A threonine on a loop of type II secretion system protein H from Nitrospirota lay at the center of the site, where two helices of an 85-residue minibinder met it. Beside that loop ran a strand bearing isoleucine, lysine and arginine side chains. All structures and binding effects described here were computed, and none was measured.

Target: MEDGMTLLSQKGYTLVETMTVMAIMASLSAVGLTTFSTQRAHHHLTDASRQVISDLRLVRQRAITEGVAGPVLFDPDGRKYVLPGLGERTLPPQVRFGLREEVPALADAVRPDDGISFRENALTFQPNGTITGLGGAVYLIHDSVQNEAVAVSVITTGRVKIRRWNGNAWR

Starting binder: SDEDNEERLAAFREWLETDLPAALRYLAERIDSAPFSGSNRSFMLQAFDAAVEAAEGADPETVRMLEEVMEKLDRADDEYDRRNA

Computed backbone of the complex, before any changes:
Amino acid sequence: MEDGMTLLSQKGYTLVETMTVMAIMASLSAVGLTTFSTQRAHHHLTDASRQVISDLRLVRQRAITEGVAGPVLFDPDGRKYVLPGLGERTLPPQVRFGLREEVPALADAVRPDDGISFRENALTFQPNGTITGLGGAVYLIHDSVQNEAVAVSVITTGRVKIRRWNGNAWR
Amino acid sequence: SDEDNEERLAAFREWLETDLPAALRYLAERIDSAPFSGSNRSFMLQAFDAAVEAAEGADPETVRMLEEVMEKLDRADDEYDRRNA
């Protein structure tokens, strides 16, 4: 009986105290989960931008050294792109091509509908290292955040750069 | 303005057809001397695109001039990005 009464005597005090502790733990866990989700989204965007720029620079270098020309084909619906002679690449989880309405296009750029400014979703590096046609960018967003974006831009010389939207300006 | 750039680009394309090396020298100088922003930046990038087309099959010296313009554009665009970061 003492064991049962001890448990019961703790019940009123322990129940309120247990509920308070659980509420505190749930609140701390929610803050922790939000922080991890934001950091994971940031890392996925960073990884995606590094993947894309590395792949474009590789294709450019191969065009220069091997004389191979062919388009990089972007597929926004599939969250992927195809490299000439190197196959398909898929974006990291929850990353897609796109540009949210509240985020402007890069300075001096025309806004794309699907986050890909290249005509026919195609970008071709020539053997001299330049691109076919005019420059542009591909824009990357993450499903979980609204205020972050990345752009991988290419100018007519074939120069490839990463730019990041910080909520106020492209950096 | 954009209308002014269309006329400038048309004139530059005609120059490329008549004297490609001189047009390339002009472009190289303008990249060094003019502000690389706004309509000037747009013109220089489009003029480079036109110059690449005009220089298809050109002699090695003309190709080297085109490469010089390309390097100048890359440096100018790096500065442009730093200003707008």

Each step edited the parent, the best binder so far, and was judged against it.

## Step 1: G38P + D77Y

Binder loop residue G38 grazed target D108, while D77 in helix 4 lay against target I155 and formed a salt bridge and a backbone hydrogen bond with K161. G38P + D77Y was expected to reduce affinity. The variant could not be placed reliably. Losing the charge pair or stiffening the loop may have been responsible.

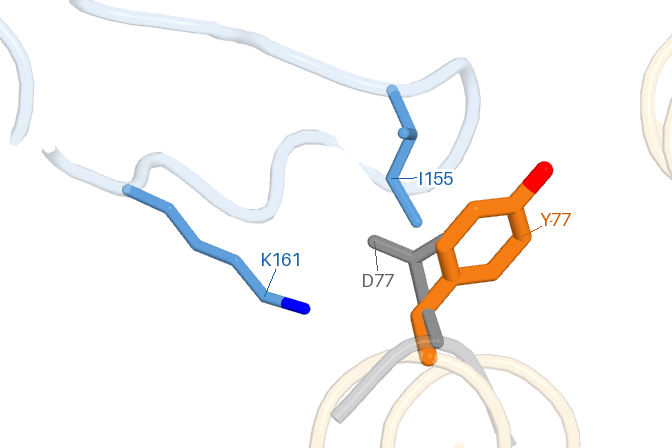
D77Y near target I155 and K161, overlaid on the parent's pose, with the old side chain gray, the new one orange and target residues blue. In every panel, a dashed line is a polar contact in that particular model; a bond that most other predictions lack is treated as absent in the text.

## Step 2: L45A + D49S

In helix 3, L45 rested on target I155 and made a backbone hydrogen bond to T156, and D49 touched L134. Shortening both with L45A + D49S lowered the expected affinity. The binding geometry became uncertain, perhaps because alanine covered less of I155.

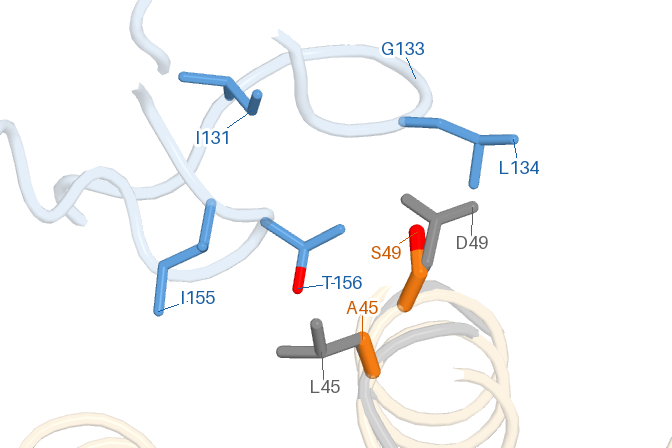
L45A and D49S overlaid on the parent's pose, with target I131, G133, L134, I155 and T156.

## Step 3: L45Q + Y80I

L45Q put an amide in place of the leucine against target I155, and Y80I removed the hydroxyl bonded to target D108. The pair was expected to reduce affinity. No dependable pose emerged, and either polar mismatch or the missing hydrogen bond could explain the decline.

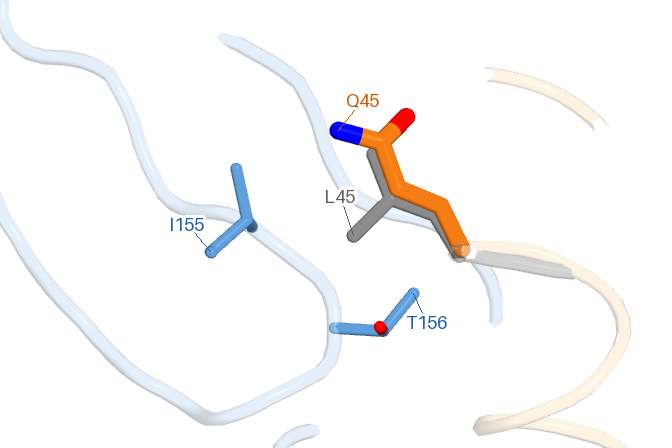
L45Q overlaid on the parent's pose, beside target I155 and T156.

## Step 4: F48Y

F48Y added a hydroxyl to the helix 3 ring that lay across target T130, T156 and T157. Expected affinity fell. Without a trustworthy pose, the contacts could not show why this parent accommodated tyrosine poorly.

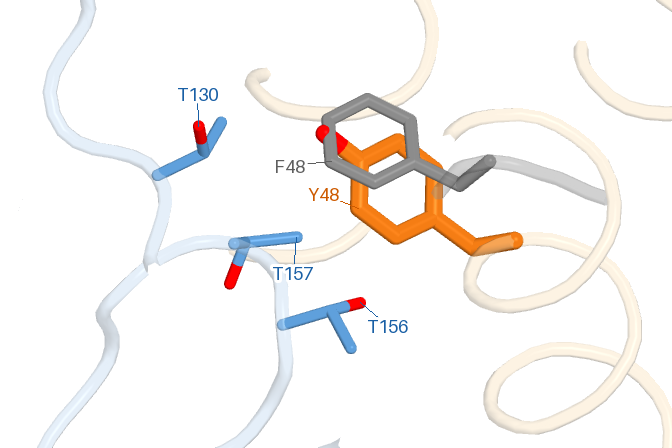
F48Y with target T130, T156 and T157.

## Step 5: D74E + Y80W

D74 in helix 4 hydrogen-bonded to target T157 and touched R159, while Y80 bonded to D108. Enlarging both through D74E + Y80W was expected to reduce affinity. The placement was unreliable. Tryptophan may have been unable to reproduce tyrosine's bond, but the edits were not separated.

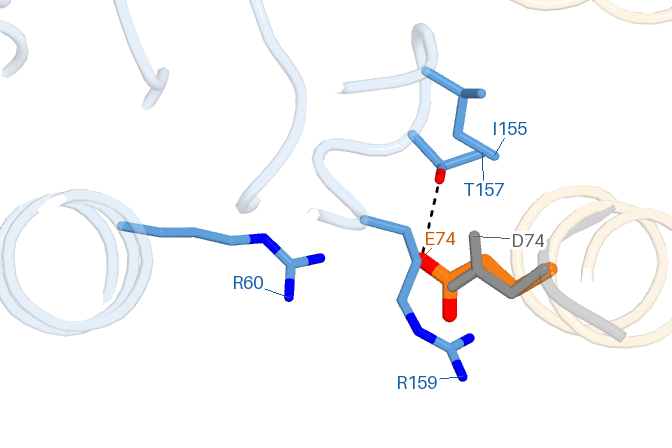
D74E with target R60, I155, T157 and R159.

## Step 6: D77N

D77N neutralized the aspartate paired with target K161 while preserving its size. The expectation was reduced affinity, and the pose was uncertain. Since tyrosine had also removed this charge, the salt bridge probably mattered.

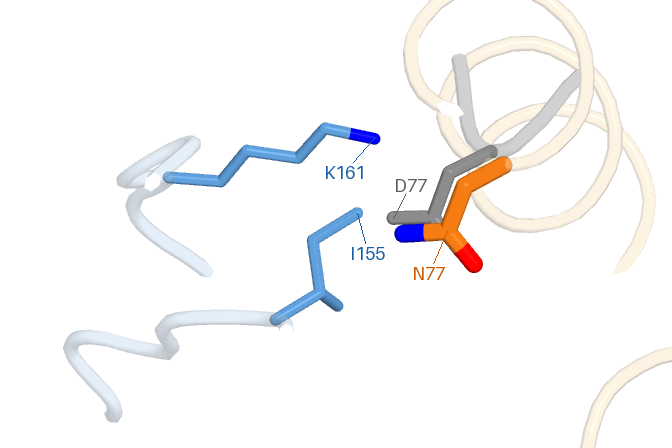
D77N overlaid on the parent's pose, near target I155 and K161.

## Step 7: D81E

D81, farther along helix 4, formed salt bridges with target K161 and R163. D81E, which lengthened it by a methylene, was expected to reduce affinity. No clear binding mode was found. Charge alone seemed insufficient, and the carboxylate's reach probably counted too.

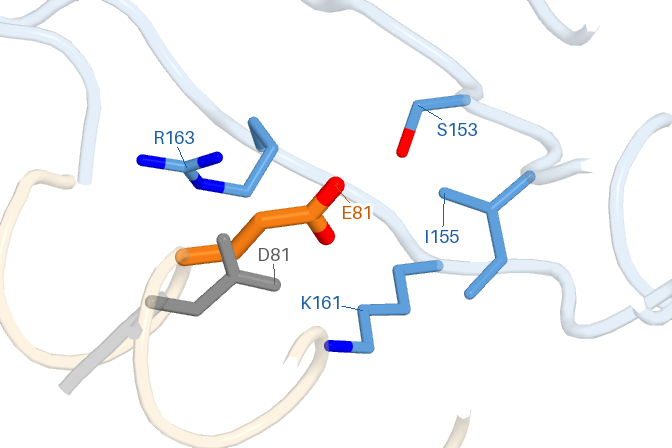
D81E overlaid on the parent's pose, with target S153, I155, K161 and R163.

## Step 8: D49L + N84V

D49 touched target L134, and N84, near the end of helix 4, brushed R163, W170 and R171. D49L + N84V was expected to enhance affinity, and the variant became the parent. L49 settled against T156, whereas V84 made no persistent contact. Removing a charge from beside a nonpolar residue may have helped, although neither edit was tested alone.

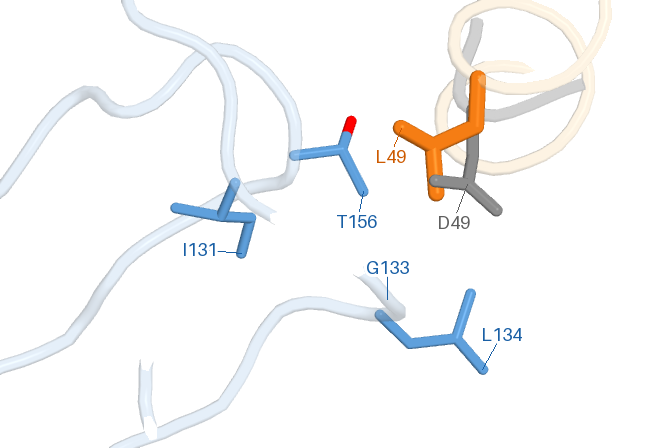
D49L with target I131, G133, L134 and T156.

## Step 9: L49Q

L49Q exchanged the leucine against target T156 for a polar side chain. Expected affinity rose, and the edit was carried forward. Q49 retained the T156 contact, touched G133 and hydrogen-bonded to the backbone of I131 and G133. A long, neutral amide apparently satisfied loop backbone groups that leucine could not bond to and aspartate had not engaged.

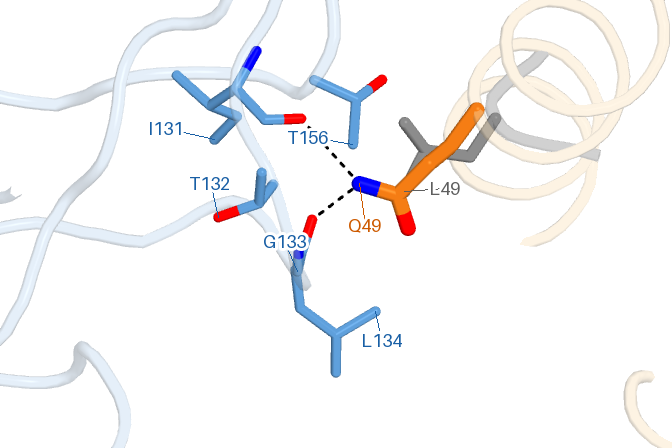
L49Q with target I131, T132, G133, L134 and T156.

## Step 10: L45Q + F48H

L45 still lay on target I155, and F48 on T130, T156 and T157. L45Q + F48H made both more polar and was expected to reduce affinity sharply. The complex was poorly defined, plausibly because helix 3 had lost much of its nonpolar face.

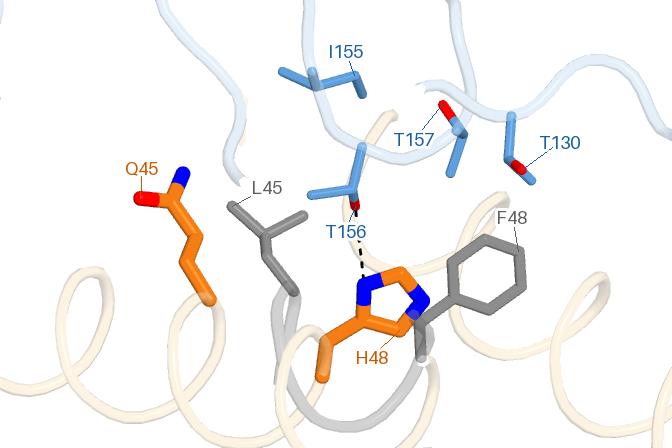
L45Q and F48H with target T130, I155, T156 and T157.

## Step 11: G38R + L73A

In this parent, the G38 backbone hydrogen-bonded to target D108, and L73 in helix 4 leaned on T157. With G38R + L73A came a large drop in expected affinity. The pose was unresolved. Arginine, like proline, may have restricted the loop, or alanine may have left a gap beside T157.

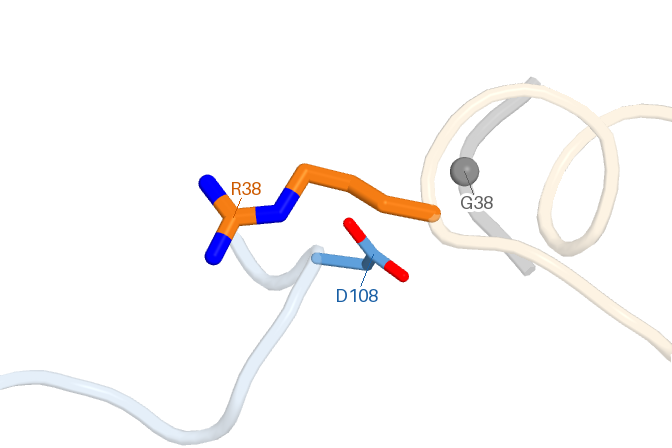
G38R overlaid on the parent's pose, near target D108.

## Step 12: L45N + L73N

L45N + L73N replaced the leucines against target I155 and T157 with short amides. This was expected to reduce affinity greatly. No convincing arrangement remained, consistent with a need for nonpolar bulk at one or both positions.

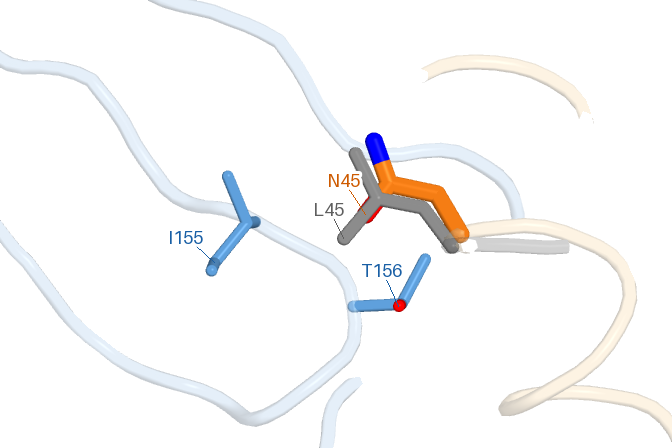
L45N overlaid on the parent's pose, beside target I155 and T156.

## Step 13: R41V + F48V

R41 in helix 3 only skimmed target D108 and I155, while F48 spanned T130, T156 and T157. Under R41V + F48V, expected affinity fell steeply. The binder's position became doubtful. Valine may have been too small to replace the ring, and its branched shape also suits helices poorly.

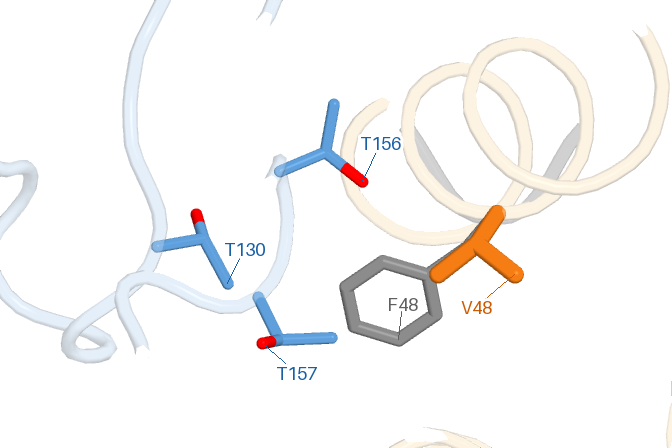
F48V overlaid on the parent's pose, with target T130, T156 and T157.

## Step 14: D81Q

D81Q substituted a longer, neutral side chain for the aspartate bridging target K161 and R163. A marked reduction in affinity was expected. The pose was again unreliable. Together with D81E, this suggested that the position needed a short acid.

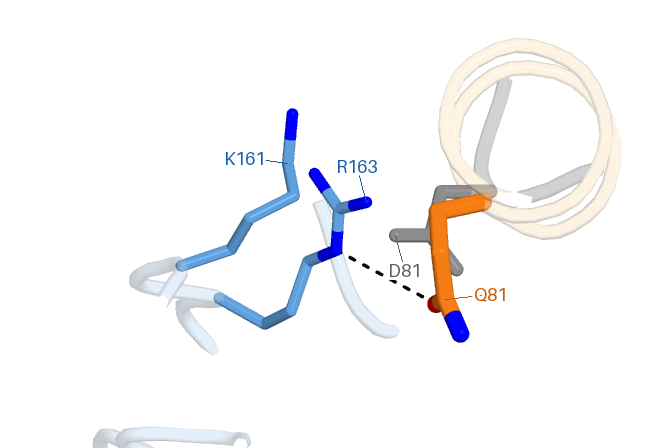
D81Q with target K161 and R163.

## Step 15: F48Y + D74E

F48 covered target T130, T156 and T157, and D74 bonded to T157 beside R159. F48Y + D74E was expected to enhance affinity substantially, and both edits entered the parent.

Y48 rested on T157 alone. E74 kept the T157 hydrogen bond, lay against T157 and R159, and added a backbone hydrogen bond with R159. Elsewhere, binder L45 gained contact with T156, and V52 with N128 and T130. Q49 no longer pressed against G133, and D77 lost its backbone bond to K161.

Glutamate's reach may have let the helices settle differently. Both edits had appeared in poorer variants (steps 4 and 5), so their benefit probably depended on context: each other, Q49 and V84, or the retention of Y80.

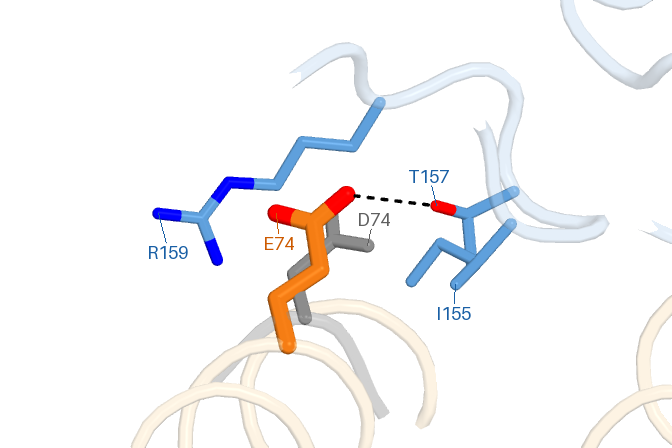
D74E with target I155, T157 and R159.

## Step 16: D2E + E74L

D2 in helix 1 had no lasting target contact, whereas E74 bonded to T157 and R159. D2E + E74L was expected to reduce affinity severely. No pose could be trusted. The likelier cause was leucine's inability to make side-chain hydrogen bonds, though it was not tested alone.

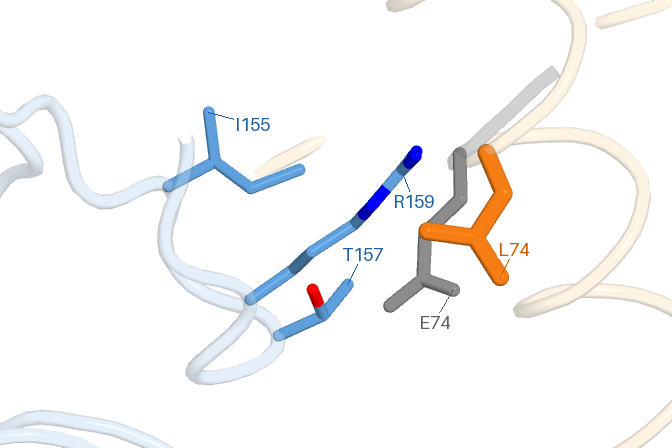
E74L overlaid on the parent's pose, with target I155, T157 and R159.

## What the target favored

The best design came from step 15 and carried F48Y + D49Q + D74E + N84V. Its interface was confidently modelled, and its expected affinity was far above that of the starting binder.

Final binder: SDEDNEERLAAFREWLETDLPAALRYLAERIDSAPFSGSNRSFMLQAYQAAVEAAEGADPETVRMLEEVMEKLERADDEYDRRVA

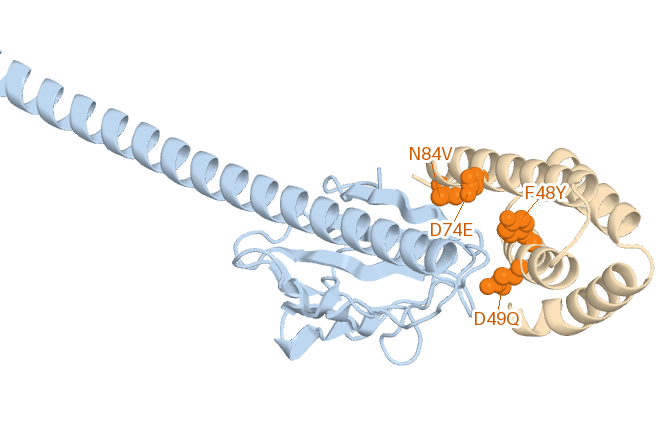
The final complex, with the target pale blue, the binder pale orange and side chains that differ from the start as orange spheres.

The predictions favored nonpolar bulk around target I155, T156 and T157, supplied by binder L45, M70, L73 and an aromatic ring at 48. Beside it, they favored glutamine at 49 for the backbone of target I131 and G133, and glutamate at 74 for T157 and R159, the latter in company with Y48.

Binder D77, D78 and D81 complemented the target's basic strand of R159, K161 and R163, with single edits supporting a charge at 77 and aspartate specifically at 81. Binder G38 and Y80 hydrogen-bonded to target D108, and V84 ended up against A107.

The predictions disfavored neutralizing 74, 77 or 81, lengthening 81, putting small or polar residues at 45 or 73, using histidine or valine at 48, and replacing G38 or Y80. Apart from those at 77 and 81, these cautions rested on paired edits and were less certain.